Fitting a nanobody to a loop-rich site on a phospholipase/carboxylesterase/thioesterase domain

A surface made largely of loops poses an awkward chemical problem. It exposes backbone groups, charges and hydrophobic side chains close together, and a binder must cover the greasy parts while finding partners for any polar groups it takes away from water. The target here, a eukaryotic phospholipase/carboxylesterase/thioesterase domain-containing protein, presents such a surface to a nanobody of 114 residues. Every structure and effect described comes from computer prediction of the interface, not from measurement.

Target sequence: MAMDWQPEGPAMLEEIQPKPGQPHTHTVIFLHGRGDTASNFLKGLTHNNTWTDSQARSPFDIFPTFRWIFPTAGLKPCARPNGPRVMSQWFDLWDAVSVEHEMLMQPGLKDSVERIRGLVAEEAARLGGRWDKIVLMGISQGGATSVHTLLNLAFPASYTGPKRLGAFVGVSCRLPFLGRNLQQTRSILGLQGVPQGNEVLVNTPMLLEHCADDQTVLVGSGKQLRDTLRAFGANVEWREYSEGGHWFKSPEGLQDWKAFLEKVLPRN

Starting nanobody: QVQLQESGGGLVQAGGSLRLSCAASGSISSNQDWGWYRQAPGKQREFVAISNGAEVVRAGSVKGRFTISRDNAKNTVYLQMNSLEPEDTAVYYCNVWVRMSEYWGQGTQVTVSA

A model of the two together, with the target as the first chain:
Amino acid sequence: MAMDWQPEGPAMLEEIQPKPGQPHTHTVIFLHGRGDTASNFLKGLTHNNTWTDSQARSPFDIFPTFRWIFPTAGLKPCARPNGPRVMSQWFDLWDAVSVEHEMLMQPGLKDSVERIRGLVAEEAARLGGRWDKIVLMGISQGGATSVHTLLNLAFPASYTGPKRLGAFVGVSCRLPFLGRNLQQTRSILGLQGVPQGNEVLVNTPMLLEHCADDQTVLVGSGKQLRDTLRAFGANVEWREYSEGGHWFKSPEGLQDWKAFLEKVLPRN
Amino acid sequence: QVQLQESGGGLVQAGGSLRLSCAASGSISSNQDWGWYRQAPGKQREFVAISNGAEVVRAGSVKGRFTISRDNAKNTVYLQMNSLEPEDTAVYYCNVWVRMSEYWGQGTQVTVSA
Repeated sequence: MAMDWQPEGPAMLEEIQPKPGQPHTHTVIFLHGRGDTASNFLKGLTHNNTWTDSQARSPFDIFPTFRWIFPTAGLKPCARPNGPRVMSQWFDLWDAVSVEHEMLMQPGLKDSVERIRGLVAEEAARLGGRWDKIVLMGISQGGATSVHTLLNLAFPASYTGPKRLGAFVGVSCRLPFLGRNLQQTRSILGLQGVPQGNEVLVNTPMLLEHCADDQTVLVGSGKQLRDTLRAFGANVEWREYSEGGHWFKSPEGLQDWKAFLEKVLPRN
Repeated sequence: QVQLQESGGGLVQAGGSLRLSCAASGSISSNQDWGWYRQAPGKQREFVAISNGAEVVRAGSVKGRFTISRDNAKNTVYLQMNSLEPEDTAVYYCNVWVRMSEYWGQGTQVTVSA
């Protein structure tokens, strides 16, 4: 199906700078779920009781030295059976469980991972080459894209610091192309410049959060992601909430996120 | 819960123009994926145009003739249809995605006579 793409408005990225007068110490790159945009996702995060602590503070107030980057996935064809259509998504999929159509995910996931690797490198440069001060996180399909980004993230030869990001956080997400070892999982995307070992996984602290009553990405799928990452050598902290559906758990989710970051992020 | 209401359909001669509107009610952000689809009798529903507030995508068959636009203050999306052809005859549906949920309007008939 031939399509005509045109820009319409502001860039496909939202930025929040550190609070006035504060230094830029870390960057969070935060990927939204399927059917969303950076602008809408940011509004949803800041709306009443969506992602606040027990004192109704936003993460921007809690970490005033953080810069925040919210990329928009962009409009892509959707191949579901009722004819072609277009939606905002990081990658296409037939359904969450169909193995027969799983390769529909590959082209979009490859392109999205390549783009997000670029953003990570740009933000690392902005931080004076401090890759270990970047938090990569996402929810749902954005979490899945972030996982594959981390799996395929290599550091330039000029980088002499620890081969890690500051942290990885996944919310309500699963692993596309489950059931494979690390090398097989990487090879699905066919990207250039990918790591050979597992240092980035061993060294990057990871948090996964999931609500047990999630009917969109079942908590069991989240546990499969957790167990797979652990099998790849990652140190994965798991937080499970009894209710909250396919979204962030508030205030517990933000409180757990805050405590995790305070524990694992480098101060200098 | 989101409800979508299309309007602006009707009968028009070939070469003419129509402007479709789709107003949303309920809890919806102005920066959602808002789109137009159409279905002619006996055919599958086909994509026409979509906007996410940052970019627009149109089917190649309507390039240069149809323009999608948004009025975020009125929670409304429009489809300006120019140079209409009999092949554009269809029921036109408005569609929006809110996170993981898809919403459709009831449709509005567009009939283009030769």

Residues are numbered sequentially along each chain, not by an antibody convention. Each trial edits the binder and is compared with the incumbent, the best design so far. At the outset, the binder's CDR2 loop runs alongside the target's N-terminal segment, CDR1 lies near the target's Thr37 and Asn40, and CDR3 and the framework meet the target's strand from Arg85 to Ser88.

Trial 1. With E55F, in CDR2, predicted affinity falls sharply. The binder's Glu55 rests against the target's Met12 and Leu75 and hydrogen-bonds to the Leu75 backbone. Phenylalanine might seem to suit such hydrophobic neighbours, but the variant cannot be placed on the target with confidence. A rigid ring with no polar group is probably a poor fit here. The edit is dropped.

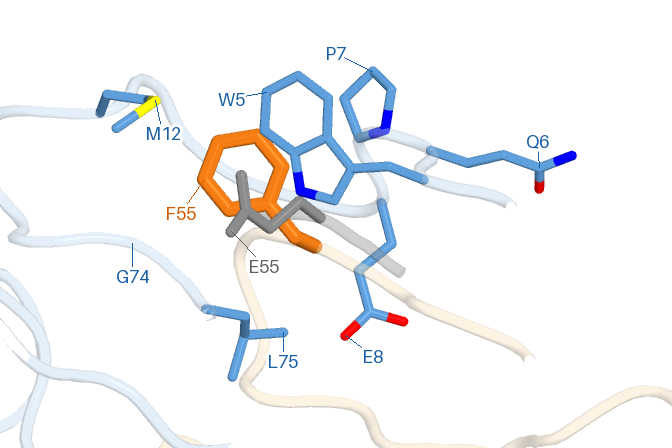
E55F, with the old side chain in gray, the new one in orange and target residues, including Met12 and Leu75, in blue. In every panel, a dashed line is a polar contact in that particular model; only those that persist from model to model count as bonds in the text.

Trial 2. S30P/V57P/A59V makes predicted binding much weaker. Ser30 in CDR1 and Ala59 in CDR2 only graze the target, whereas Val57 lies against its Met3, Trp5 and Leu75. No reliable pose remains. Proline at 57 could distort the backbone where CDR2 pairs with the target, though the three edits cannot be judged separately.

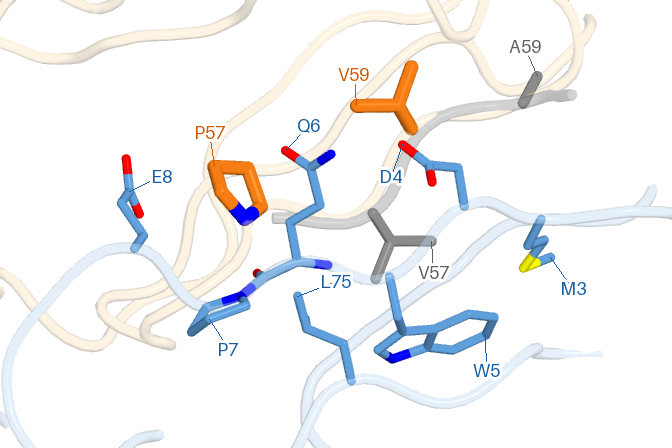
V57P and A59V, overlaid on the earlier pose, near the target's Met3, Trp5 and Leu75.

Trial 3. R58Y is predicted to be damaging. Arg58, in CDR2, engages the target's Asp4 through a backbone hydrogen bond, side-chain packing and a salt bridge. Tyrosine could in principle keep the first two but has no positive charge, and the variant's placement becomes uncertain. This acidic stretch of the target seems to favor a basic partner.

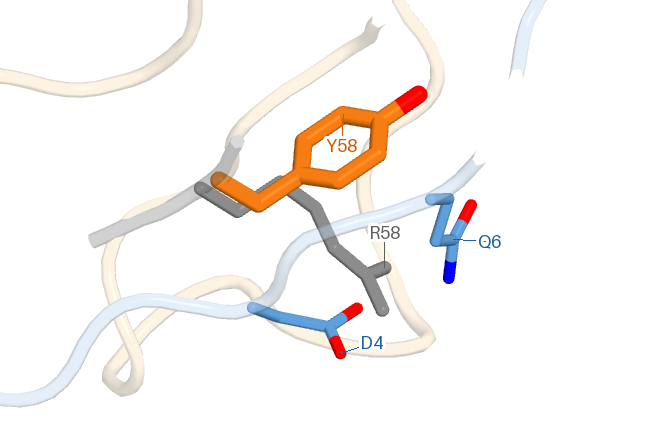
R58Y beside the target's Asp4 and Gln6.

Trial 4. For A54L/E55T/E102I, predicted affinity falls steeply. Ala54 in CDR2 makes backbone hydrogen bonds with the target's Glu8 and Gly9, Glu55 reaches its Met12 and Leu75, and Glu102 in CDR3 forms a salt bridge with its Arg85. The variant has no well-defined pose. Added bulk at 54, shorter reach at 55 and lost charge at 102 are all possible causes.

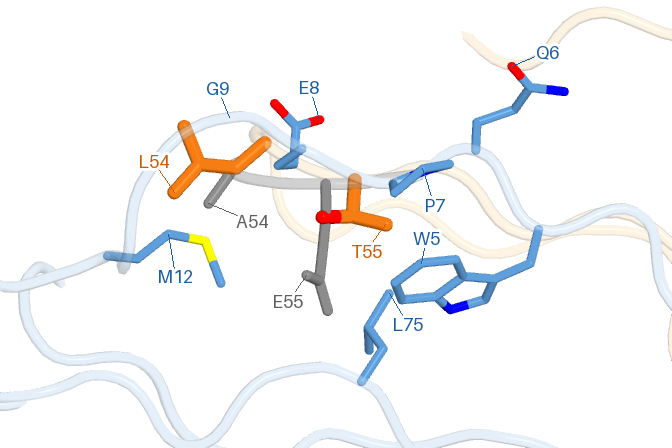
A54L and E55T near the target's Glu8, Gly9, Met12 and Leu75.

Trial 5. Predicted binding is far weaker with S51N/N52Q/V57I, all in CDR2. Ser51 hydrogen-bonds to the target's Glu8, Asn52 sits against its Thr37 and Leu75, and Val57 also touches Leu75. Each replacement is chemically conservative but larger, and together they leave no trustworthy pose. The loop may have little room to spare.

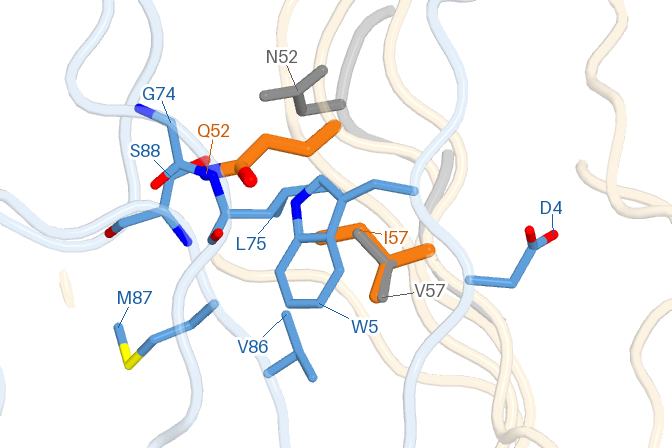
N52Q and V57I, overlaid on the earlier pose, with the target's Trp5, Leu75 and Val86.

Trial 6. N31F/D33F/V98A is predicted to be severely damaging. In CDR1, Asn31 hydrogen-bonds to the target's Thr37 and Ser39, and Asp33 to both the side chain and backbone of its Ser88. Val98 in CDR3 merely brushes the target's Gly35. The variant finds no dependable position. Phenylalanine cannot replace the bonds of Asp33, a plausible but unisolated cause.

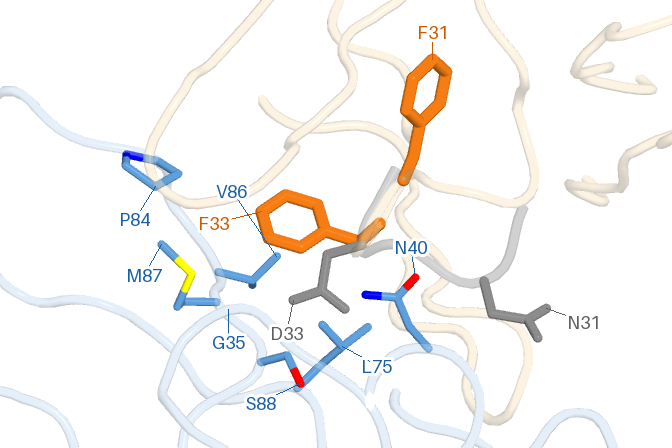
N31F and D33F near the target's Gly35, Asn40 and Ser88.

Trial 7. The CDR2 edits S51D/G53Y/R58N bring a large fall in predicted affinity. Ser51 and the backbone of Gly53 both hydrogen-bond to the target's Glu8, while Arg58 pairs with its Asp4. The pose is unresolved after the change. Adding a negative charge and removing a positive one would be expected to disfavor this acidic segment, and tyrosine may also crowd the loop.

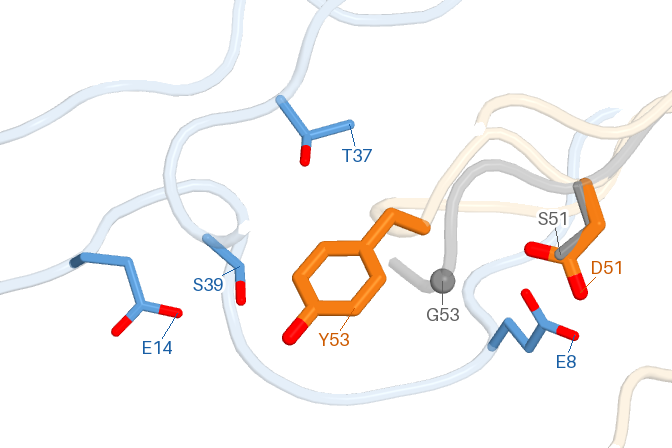
S51D and G53Y, overlaid on the earlier pose, near the target's Glu8, Glu14 and Thr37.

Trial 8. N52T/W97Y/R99I leaves predicted binding much weaker. Asn52 in CDR2 contacts the target's Thr37 and Leu75, and in CDR3, Trp97 covers its Met87 while Arg99 leans on its Trp247. No clear pose emerges. Tyrosine offers methionine less ring surface than tryptophan does, but the loss cannot be assigned to one edit.

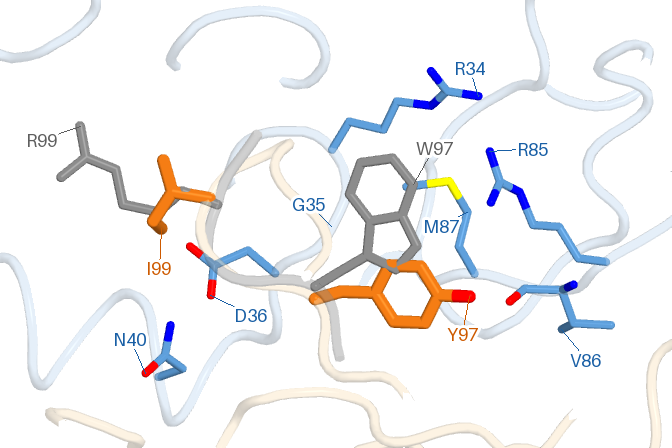
W97Y and R99I, overlaid on the earlier pose, with the target's Arg34, Arg85 and Met87.

Trial 9. G53N alone is predicted to be highly damaging. Gly53 binds the target's Glu8 through its backbone, which asparagine also has, yet the variant cannot be positioned reliably. The contact itself does not explain this. The CDR2 turn may need a conformation or a close approach that glycine allows most easily, which would also fit the tyrosine variant of trial 7.

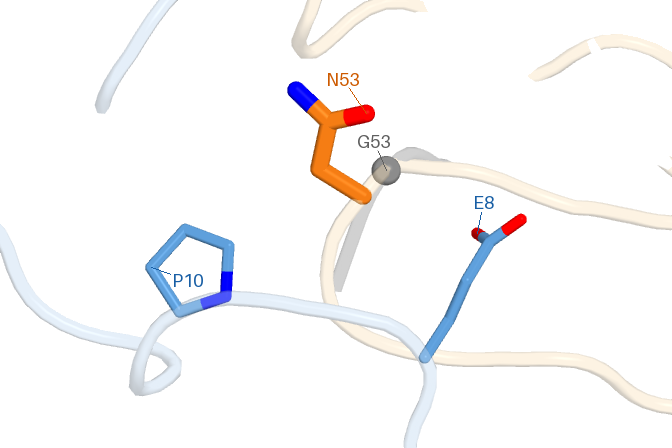
G53N, overlaid on the earlier pose, beside the target's Glu8 and Pro10.

Trial 10. With N52D, predicted affinity falls a long way. Asn52 is tucked against the target's Thr37 and Leu75. Aspartate has nearly the same shape, but no convincing pose survives. The likely cost is a negative charge partly shielded from water beside a leucine, perhaps together with the loss of the amide's hydrogen-bond donor.

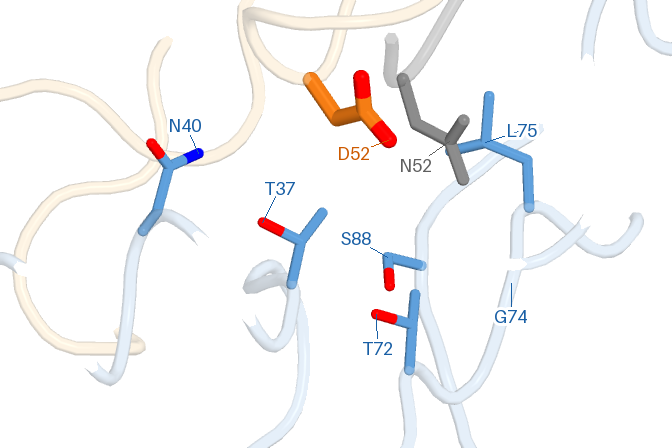
N52D among the target's Thr37, Gly74, Leu75 and Ser88.

Trial 11. Predicted binding is much weaker for N31M/D33N/S51D. The original residues hydrogen-bond to the target: Asn31 to Thr37 and Ser39, Asp33 to Ser88, and Ser51 to Glu8. The variant's placement is doubtful. Asparagine at 33 is a weaker acceptor than aspartate, and aspartate at 51 would face a like charge, so either could contribute.

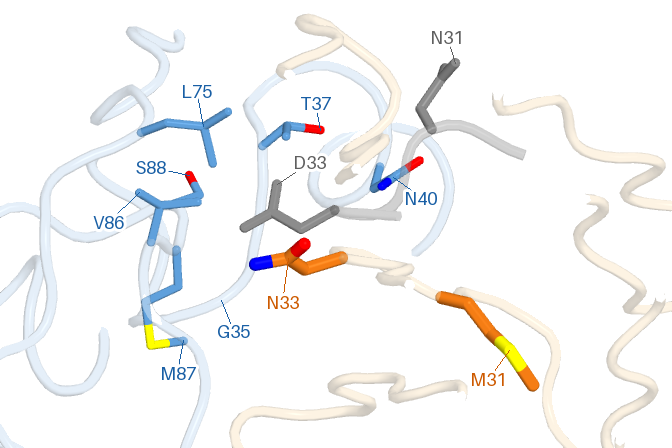
N31M and D33N near the target's Thr37, Asn40 and Ser88.

Trial 12. I50S/G53N/E102H is predicted to be very damaging. Ile50 in CDR2 spans the target's Leu75 and Val86, Gly53 bonds to its Glu8, and Glu102 pairs with its Arg85. The pose is again undetermined. Since G53N produces a large loss by itself, this trial says little about the other two edits. The starting design is still the incumbent.

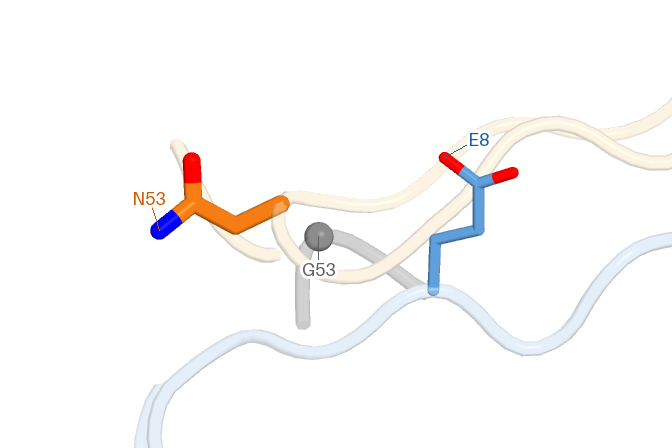
G53N next to the target's Glu8.

Trial 13. With E55Q, predicted affinity rises sharply. Position 55 gives up the target's Met12 and Leu75 and settles against its Pro7. The neighbours shift too: the binder's Val56 gains a backbone hydrogen bond with the target's Glu8, Val57 reaches Pro7, and Asp33 picks up Met87. The binder's Ser51 loses its bond to Glu8, and its Ser29 and Gln32 each lose a contact with the target's Asn40. Removing a negative charge near the acidic N-terminal segment probably lets CDR2 seat better. Phenylalanine also removes that charge, so glutamine's flexibility or polarity seems to matter as well. This variant becomes the incumbent.

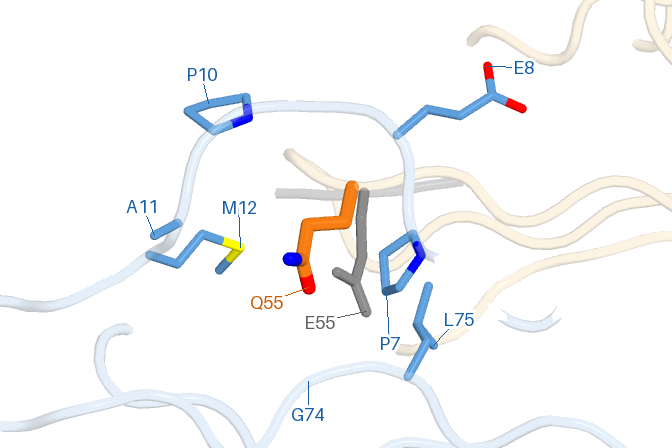
E55Q with the target's Pro7, Glu8, Met12 and Leu75.

Trial 14. Added to the new incumbent, S29G/S51R/V57I makes predicted binding far weaker. Ser29 in CDR1 hydrogen-bonds to the target's Asn40, Ser51 just skims its Leu75, and Val57 nestles among its Trp5, Pro7 and Leu75. The variant has no secure pose. As in trial 5, positions 51 and 57 grow together, which suggests crowding without showing where.

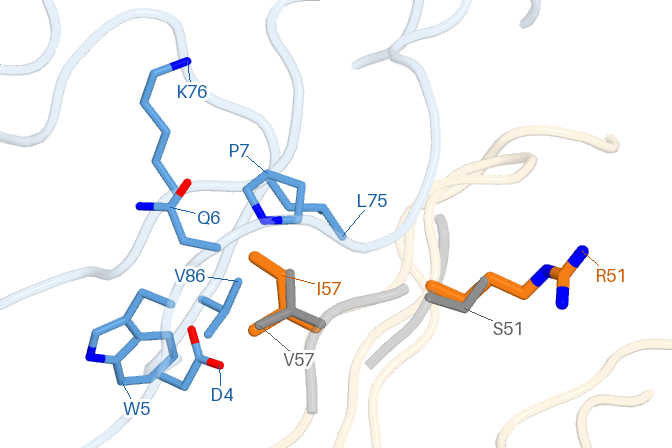
S51R and V57I near the target's Trp5, Pro7 and Leu75.

Trial 15. Predicted affinity falls with A54G. Ala54 now rests on the target's Met12, whereas glycine makes only glancing contact with it and with Glu8, Gly9 and Pro10. The binder's Glu102 also loses a salt bridge to the target's Arg80. New hydrogen bonds from CDR1 to the target's Thr37 and Asn40, and contact between the binder's Gln55 and the target's Pro10, do not compensate. The methyl group probably supplies useful packing and steadies the loop.

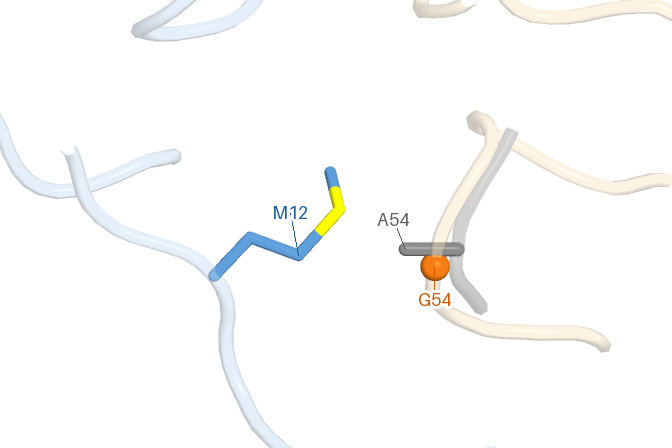
A54G beside the target's Met12.

Trial 16. V56T is predicted to be tolerated, with essentially no change. Both residues make the same backbone hydrogen bond with the target's Glu8. Threonine shares valine's branched shape, and a backbone contact is evidently little affected by exchanging a methyl for a hydroxyl. The incumbent keeps Val56.

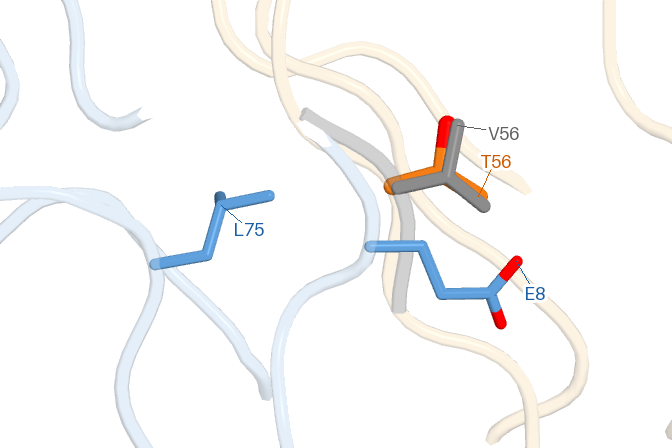
V56T near the target's Glu8 and Leu75.

Trial 17. N31P/R99G/M100L is predicted to be advantageous. Pro31 makes no lasting target contact where Asn31 touched Thr37, but the binder's neighbouring Gln32 now lies against the target's Gly35 and Asp36. In CDR3, Gly99 is as marginal at the interface as Arg99 was, and Leu100 takes over methionine's contact with the target's Arg34. Proline may help to shape CDR1, and removing Arg99 may ease repulsion from Arg34, but no edit can be credited separately. All three are kept.

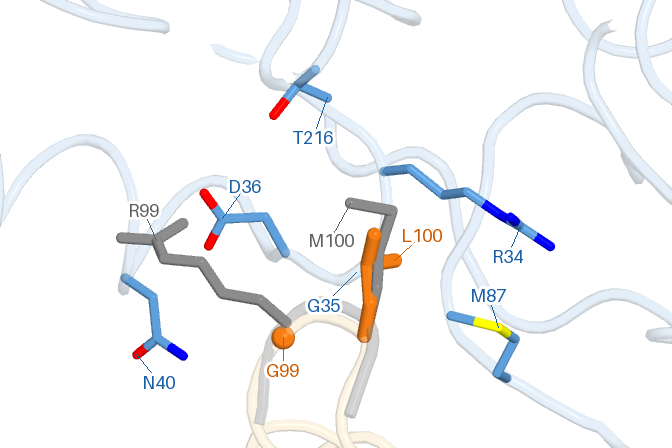
R99G and M100L near the target's Arg34, Gly35 and Met87.

The best design overall is therefore N31P/E55Q/R99G/M100L. Its modelled interface is confident, and its predicted binding is far stronger than that of the start.

Final nanobody: QVQLQESGGGLVQAGGSLRLSCAASGSISSPQDWGWYRQAPGKQREFVAISNGAQVVRAGSVKGRFTISRDNAKNTVYLQMNSLEPEDTAVYYCNVWVGLSEYWGQGTQVTVSA

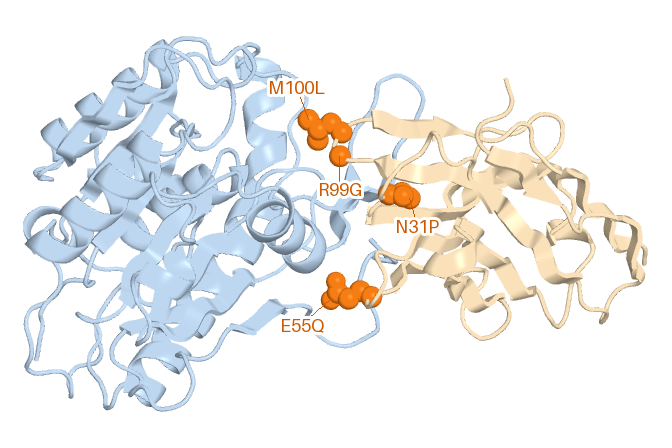
The final complex, with the target in pale blue, the binder in pale orange and the side chains that differ from the start as orange spheres.

For this target, the predictions favor a closely fitted CDR2 that pairs its backbone with the N-terminal segment. In the final model, the binder's Val56 makes that bond to the target's Glu8, and threonine serves about as well. Single edits support neutral asparagine at binder position 52, glycine at 53, alanine at 54, glutamine at 55 and arginine at 58, whose salt bridge now goes to the target's Glu8.

Other preferences rest on modelled contacts and grouped edits, and are less certain. Aliphatic Ile50 and Val57, with aromatic Phe47, cover the target's Trp5, Pro7, Leu75 and Val86. The binder's Asp33 accepts hydrogen bonds from the target's Ser88. Its aromatic Tyr37, Trp97 and Trp104 gather around the target's strand from Arg85 to Met87, and acidic Glu102 pairs with Arg85. Binder positions 31, 99 and 100 have some latitude, accepting proline, glycine and leucine together.

The predictions argue against negative charge at binder positions 52 and 55, an aromatic ring at 55 or 58, and replacing Gly53 or trimming Ala54. Enlarging several CDR2 side chains at once is also disfavored, even when each replacement looks conservative.